# An antibody Fv against Salmonella typhi MsgA

The starting design was an antibody Fv that sat against a largely helical face of the Salmonella typhi virulence protein MsgA, mainly through its heavy chain. All structures and outcomes here came from computational prediction, and none was measured.

Target: MFVELVYDKRNVEGLPGAREIILNELTKRVHQLFPDAQVKVKPMQANALNSDCTKTEKERLHRMLEEMFEEADMWLVAE

Starting design: VH: QITLKESGPTLVKPTQTLTLTCTFSGFDVSTILYTDSWIRQPPGKALEWLASIHINGRKFYNPSLKSRLTVTKDTSKNQVVLTMTNMDPVDTATYYCAREVSKHFAYWGQGTLVTVSS VL: DIQMTQSPSSLSTSVGDRVTITCRASQDIDDYLAWYQQKPGKAPKLLIYDASKLESGVASRFSGSGSGTDFTFTISSLQPEDVATYFCQQGYDDESTFGQGTKLEIK

This is the structural model for those sequences.
Amino acid sequence: MFVELVYDKRNVEGLPGAREIILNELTKRVHQLFPDAQVKVKPMQANALNSDCTKTEKERLHRMLEEMFEEADMWLVAE
Amino acid sequence: QITLKESGPTLVKPTQTLTLTCTFSGFDVSTILYTDSWIRQPPGKALEWLASIHINGRKFYNPSLKSRLTVTKDTSKNQVVLTMTNMDPVDTATYYCAREVSKHFAYWGQGTLVTVSS
Amino acid sequence: DIQMTQSPSSLSTSVGDRVTITCRASQDIDDYLAWYQQKPGKAPKLLIYDASKLESGVASRFSGSGSGTDFTFTISSLQPEDVATYFCQQGYDDESTFGQGTKLEIK
Repeated sequence: MFVELVYDKRNVEGLPGAREIILNELTKRVHQLFPDAQVKVKPMQANALNSDCTKTEKERLHRMLEEMFEEADMWLVAE
Repeated sequence: QITLKESGPTLVKPTQTLTLTCTFSGFDVSTILYTDSWIRQPPGKALEWLASIHINGRKFYNPSLKSRLTVTKDTSKNQVVLTMTNMDPVDTATYYCAREVSKHFAYWGQGTLVTVSS
Repeated sequence: DIQMTQSPSSLSTSVGDRVTITCRASQDIDDYLAWYQQKPGKAPKLLIYDASKLESGVASRFSGSGSGTDFTFTISSLQPEDVATYFCQQGYDDESTFGQGTKLEIK
């Protein structure tokens, strides 16, 4: 399984190390659902979720992503 | 897919503090990195950005109004709250909440007209 | 802050006509410009972002162009439902600013 989060880098311009912070948290949470998944993040000027998952797996990813970003003030911070 | 709704008083007296709440519902995975903003529009005039709060808790304020503004987020209620102190008749406007993604405002609430008069 | 100057302030034209509205920024804002439509009593609706990209679900008669300081919004063939106020917004810095708007009417 492959999970790639494409995110608009303009939305985190004021956060040093944003790519690594997002990758680490996404990897942790994706591996709780799919321990063998390959996880990537790609800073661009676009937003997308790319994956080869089934419809059911995608629904689980979406629920996890919603919770992850609702909690962003706990993890999306400078070290 | 995301909906926003402003709530709060529609009439305030000069010098009072205005508190407005924006309630969000729904989720859009394509807009996971966002900033929630308050924007006002006096009748017949241009839109004016007031304050923003990033999903990571960082706050931004219009410099000309900063001393009067506070923006906060309550994640458990899916709400963003604006407080504006020392209201004046010139602050009469429609107040919108909006979700900013990628440097533009893709989602807007319906707006609430706040009238400031004696 | 970055000032956005819109022209014209109002415009009256006929169904089927080509409509052009311009927006000028007081400094280079790259392509960080959006165009909105606002009908009376309604919230703004995003039409164009990143100067030239059409928002999903927006009719193809709407387009935008430009970069730097000079930007153009075009309606290729005006429809009755396009009567509204149109305005630009810059997203270059943390202090979003808006053009004063162009009121579009049909003769």

With each chain numbered sequentially, heavy F27, V29, I32 and L33 of CDR-H1 covered a hydrophobic patch that included target L5, L49, L65 and F69. CDR-H2 lay between target N11 and L76, while CDR-H3 and the light chain met the polar stretch from target D8 to E13. Each candidate was made from the working design, the best so far, and compared with it.

## The heavy loops and their periphery

The first candidate was heavy S30H + H54Q + N56E + K103Q. S30 had grazed target N47, while H54, N56 and K103 had hydrogen-bonded to the target backbone at N11, L76 and R10, respectively. Carrying these mutations, the Fv was predicted to bind far worse than the starting design. It could not be placed reliably, and no single mutation could be blamed.

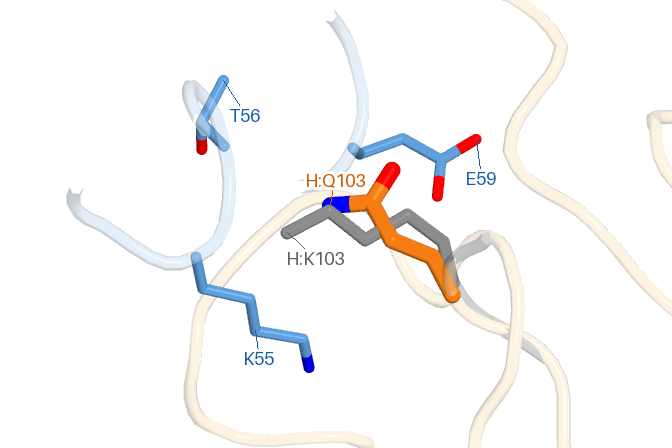
Heavy K103Q, with the old binder laid onto the new pose, shows the old side chain in gray, the new in orange, and target K55, T56 and E59 in blue. Here and below, any dashes link polar atoms that lie close in one sampled model; the text follows the consensus of the predictions, so the two can differ.

Heavy V29L + S30T + L33F + N56K changed residues lying against target L49, N47, F69 and L76, respectively, with L33 also touching target Y7, N11 and V12. The predicted affinity fell far below that of the working design. The pose was uncertain, though larger side chains may have crowded CDR-H1.

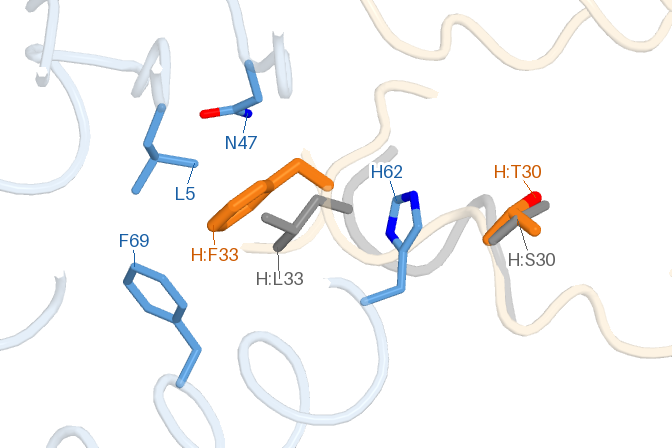
Heavy L33F and S30T are shown with target L5, N47, H62 and F69, the old binder laid onto the new pose.

Heavy R58G removed a CDR-H2 side chain that had only brushed target G14 and L15. Versus the working design, it was predicted to bind about equally well, and it was not kept. Glycine made no lasting contact, and the arginine had probably contributed little.

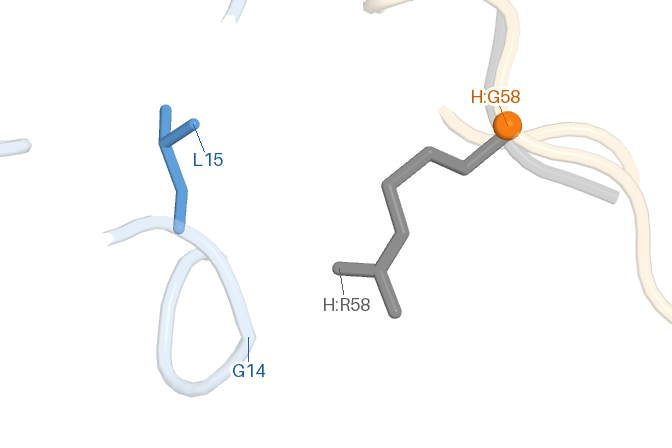
Heavy R58G is shown with target G14 and L15.

Light Y92T changed a CDR-L3 residue with no persistent target contact. Carrying it, the Fv was expected to bind like the working design, which stayed in place. Threonine also stood clear. Heavy K103 lost its hydrogen bond to target R10 and salt bridge to target E13, while light Y32 gained a possibly compensating hydrogen bond to that glutamate.

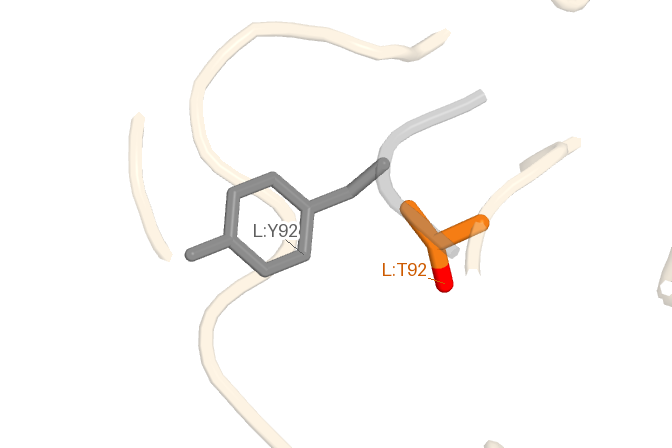
Light Y92T is shown with no target residue close enough to draw.

Heavy F27K + V29S + I32V + I55K altered residues that together covered target L5, L49, L65, E66, F69, A72 and L76. The computed affinity trailed that of the working design by a wide margin. No dependable pose emerged, plausibly because charged or smaller side chains suited this mostly hydrophobic surface poorly.

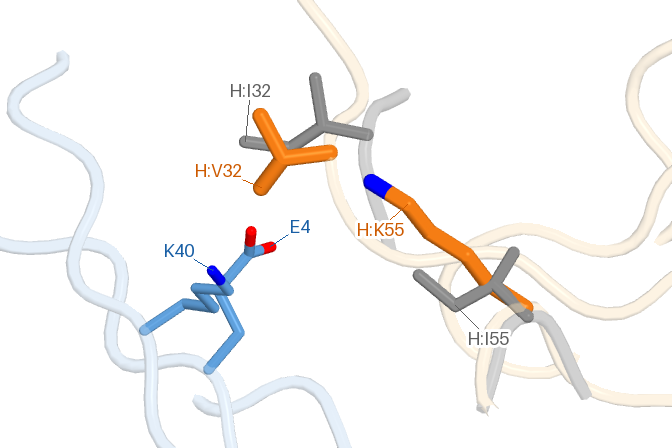
Heavy I55K and I32V are shown with target E4 and K40, the old binder laid onto the new pose.

## Around target R10 to E13

Heavy K103Y replaced the CDR-H3 lysine that lay along target R10, bonded to its backbone and paired with target E13. Versus the working design, this candidate was predicted to bind far worse. Its placement was unreliable. Since the lysine's polar contacts had lapsed harmlessly with light Y92T, the ring's bulk may have mattered more than the lost charge.

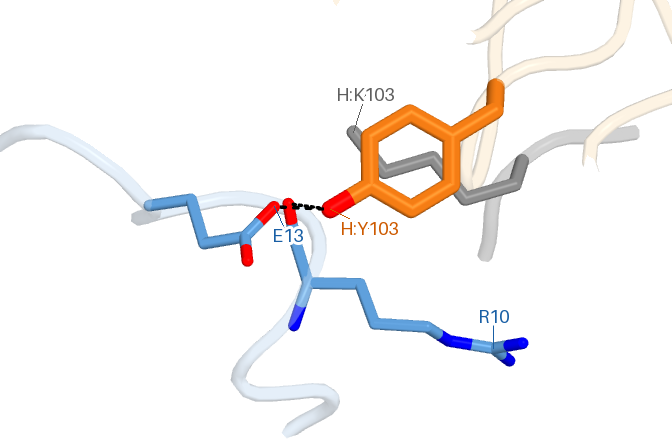
Heavy K103Y is shown with target R10 and E13.

Next came heavy H54F + light D93P. The histidine had bonded to the backbone of target N11, and the CDR-L3 aspartate had no stable contact. Carrying both mutations, the Fv was predicted to bind better, and it became the working design. Heavy F54 nestled against target N11, V12 and L76, while light P93 stayed out of contact. Hydrophobic burial probably outweighed the polar contacts lost, including the backbone bond from heavy I55 to target D73, although the proline's share was not isolated.

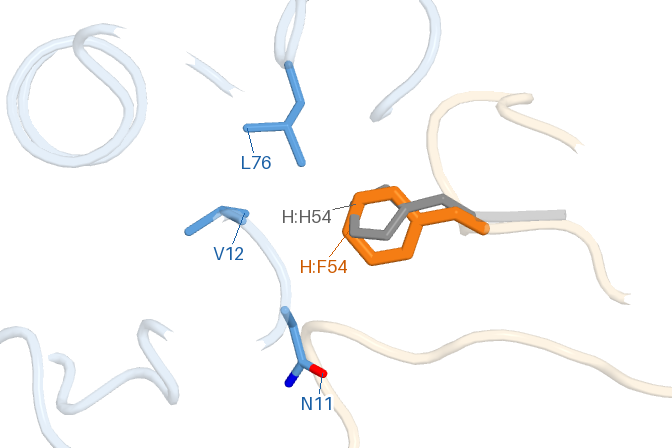
Heavy H54F is shown with target N11, V12 and L76.

## CDR-H1 and the hydrophobic patch

Heavy F27R replaced a ring resting on target L65 and E66. The modelled affinity slightly trailed that of the working design. Arginine formed a salt bridge with target E66, which apparently did not quite repay the lost packing and the backbone hydrogen bonds that heavy S30 and L33 gave up.

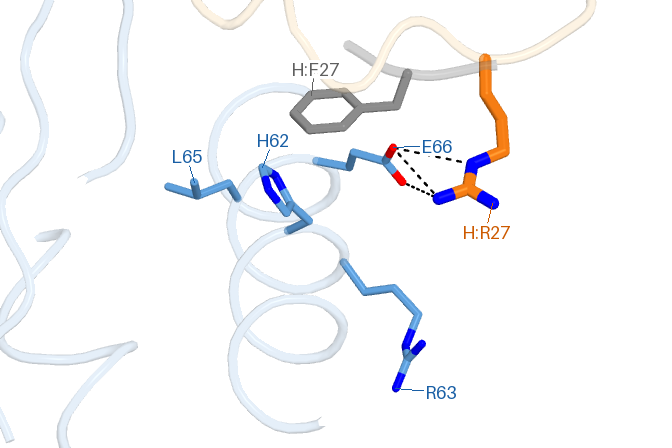
Heavy F27R is shown with target H62, R63, L65 and E66.

Another candidate combined heavy S30H + L33R + V101Y with light Y32T. Heavy S30 had bonded through its backbone to target N47, heavy L33 had sat among target Y7, V12 and F69, heavy V101 had skimmed target N11 and N47, and light Y32 had engaged target R10 and E13. Versus the working design, predicted binding was far worse. There was no trustworthy pose. A charge in the leucine's hydrophobic niche was a plausible but unproven cause.

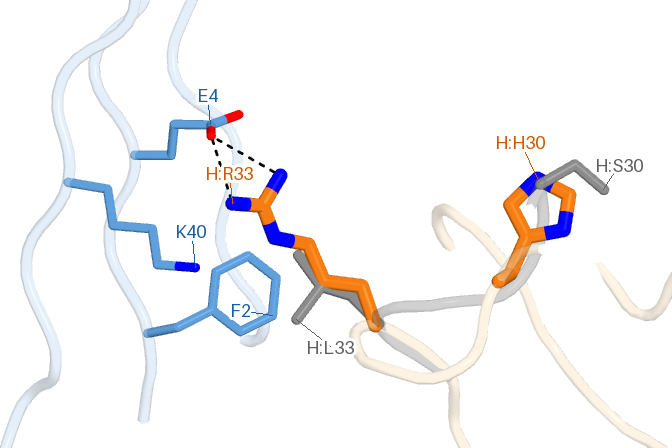
Heavy L33R and S30H are shown with target F2, E4 and K40, the old binder laid onto the new pose.

Heavy I32E came with light D31N + E55Q + S96T. The isoleucine had touched target L5, N47 and F69, whereas the light residues had no regular partners. Carrying this set, the Fv was predicted to bind better, and all four mutations were kept. Heavy E32 still lay against target F69, and light N31 just reached target R10 and Q45. Heavy V29 gained packing against target L49 and H62, and heavy S102 a hydrogen bond to target N47. This resettling may have explained the gain, but no single mutation could be credited.

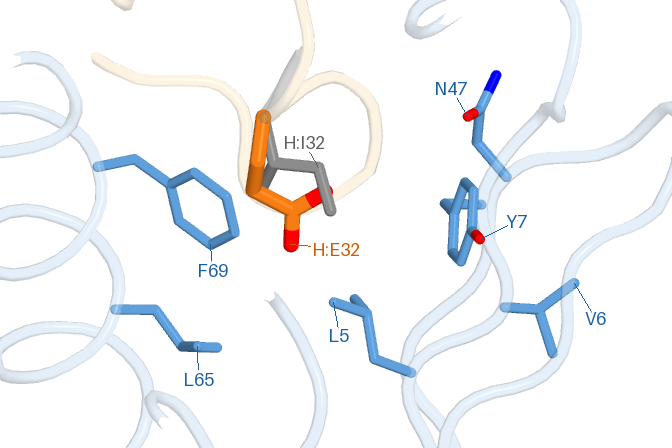
Heavy I32E is shown with target L5, V6, Y7, N47, L65 and F69.

## Behind the contact surface and at its centre

Heavy T35R changed a CDR-H1 residue that held no contact with the target. The predicted affinity lay far below that of the working design. Arginine found no partner either, but heavy F27 lost target L65, and heavy V29 lost target L49 and H62. The long side chain probably disturbed the seating of the loop.

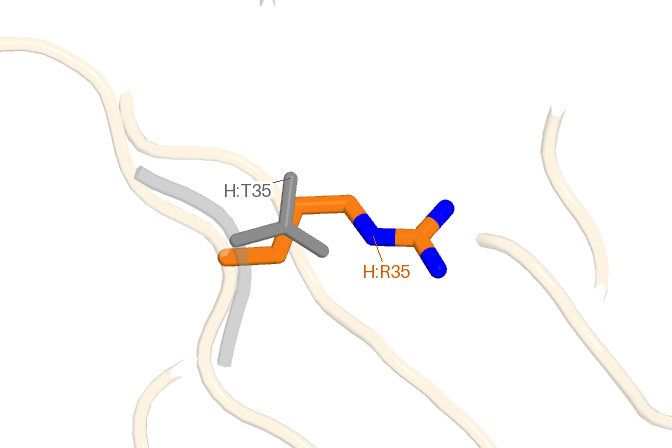
Heavy T35R is shown with no target residue near enough to draw.

Light S52T added a methyl group to a CDR-L2 residue outside the interface. Versus the working design, it was computed to bind about equally well and was not retained. The contacts were unchanged.

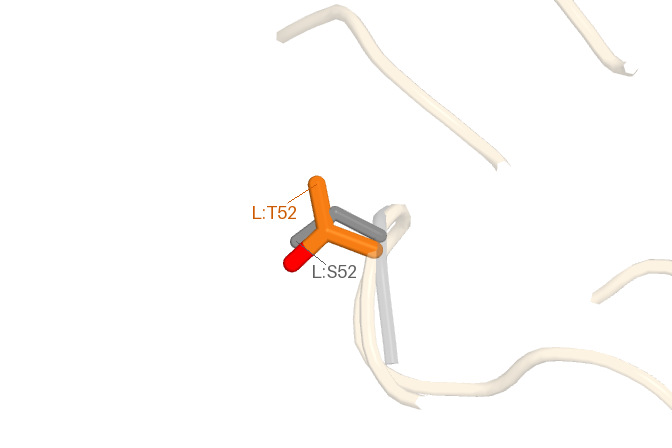
Light S52T is shown without any nearby target residue.

Heavy F54Q removed the ring lying against target N11, V12 and L76. Carrying glutamine, the Fv was predicted to bind far worse than the working design. The pose became uncertain. Together with the earlier move away from histidine, this suggested that the site favored a hydrophobic ring over a polar side chain.

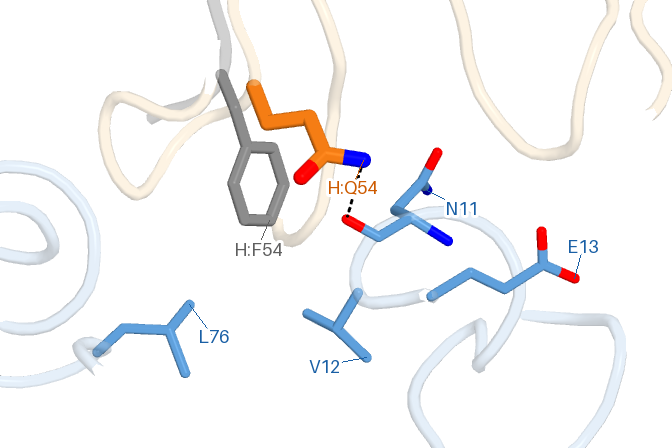
Heavy F54Q is shown with target N11, V12, E13 and L76.

Heavy T35R was then combined with light S52T + Y92T + E95S, all at positions lacking stable target contacts. The expected affinity fell far short of the working design's. No reliable pose was found. Heavy T35R was the likeliest cause, given its effect alone, whereas light S52T and Y92T had each been neutral.

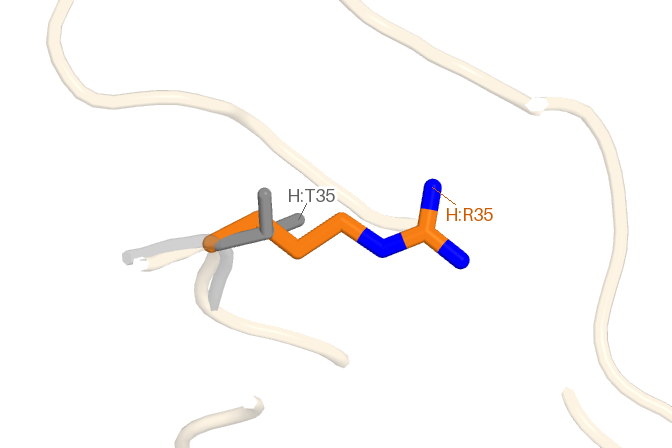
Heavy T35R is shown with the old binder laid onto the new pose and no target residue close enough to draw.

## Beside target L5 and F69

Heavy E32Q neutralized the glutamate lying against target F69. Versus the working design, it was predicted to bind better, and it was carried forward. Glutamine kept that contact and added target L5. With nearly the same shape, the neutral amide probably cost less to bury beside hydrophobic residues than the carboxylate had.

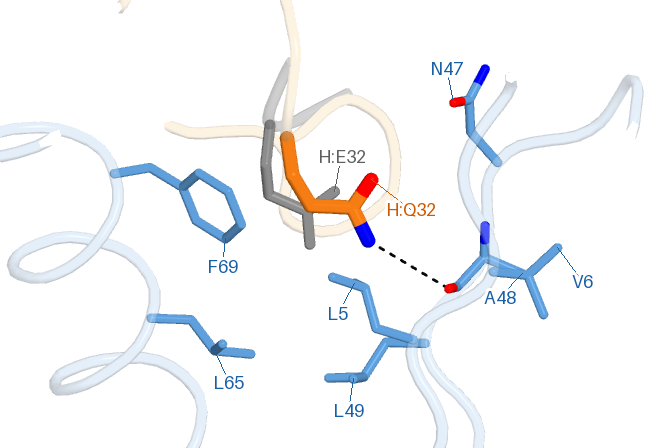
Heavy E32Q is shown with target L5, V6, N47, A48, L49, L65 and F69.

Heavy Q32I + F54H + H104K with light Q55E restored three starting residues and changed one in CDR-H3. Heavy Q32 had touched target L5 and F69, and heavy F54 target N11, V12 and L76, while the other two had no firm contacts. Carrying this set, the Fv was predicted to bind far worse than the working design. Heavy I32 regained target N47, heavy H54 traded the ring's packing for a bond to the target N11 backbone, and heavy V29 lost target L49 and H62. Loss of the phenylalanine probably contributed, though the effects could not be separated.

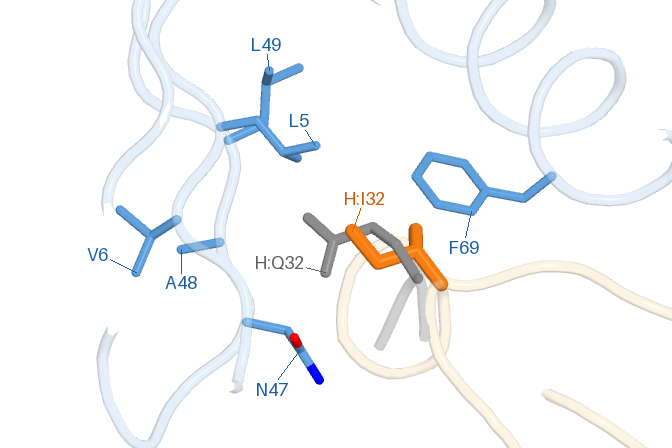
Heavy Q32I is shown with target L5, V6, N47, A48, L49 and F69.

## The whole interface

The best design was the one made by heavy E32Q, and it differed from the start by heavy I32Q + H54F and light D31N + E55Q + D93P + S96T. Its interface was confidently modelled, and it was predicted to bind far better than the starting design.

Final design: VH: QITLKESGPTLVKPTQTLTLTCTFSGFDVSTQLYTDSWIRQPPGKALEWLASIFINGRKFYNPSLKSRLTVTKDTSKNQVVLTMTNMDPVDTATYYCAREVSKHFAYWGQGTLVTVSS VL: DIQMTQSPSSLSTSVGDRVTITCRASQDIDNYLAWYQQKPGKAPKLLIYDASKLQSGVASRFSGSGSGTDFTFTISSLQPEDVATYFCQQGYPDETTFGQGTKLEIK

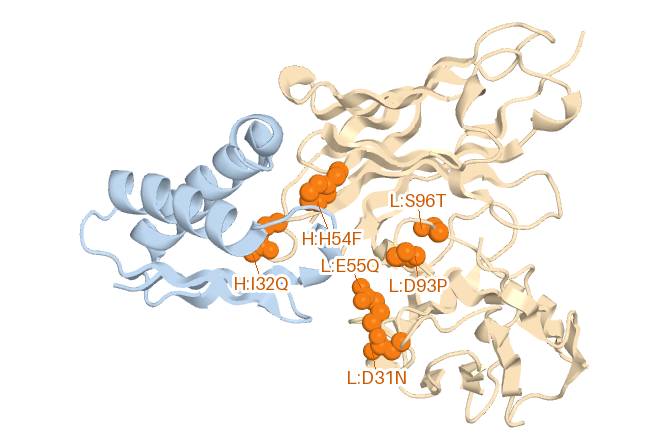
The final complex is shown with the target pale blue, the binder pale orange and the side chains that differ from the start as orange spheres.

The predictions favored a hydrophobic centre, with heavy L33, F54 and I55 covering target V12, F69 and L76, flanked by heavy F27 and V29 on target L65 and L49. The clearest preferences were for a nonpolar ring at heavy 54 and for neutral glutamine over glutamate at heavy 32. Along the polar edge, they favored lysine over tyrosine at heavy 103, beside target R10 and E13. Heavy S102 hydrogen-bonded to target D8 and N47, and light Y32 and D50 held target R10, though none of these three was tested alone.

The predictions argued against bulky replacements at heavy 35 and 103 and polar ones at heavy 54. They also disfavored positive charge on the hydrophobic patch, slightly at heavy 27 and, judging only from combined mutations, at heavy 33 and 55.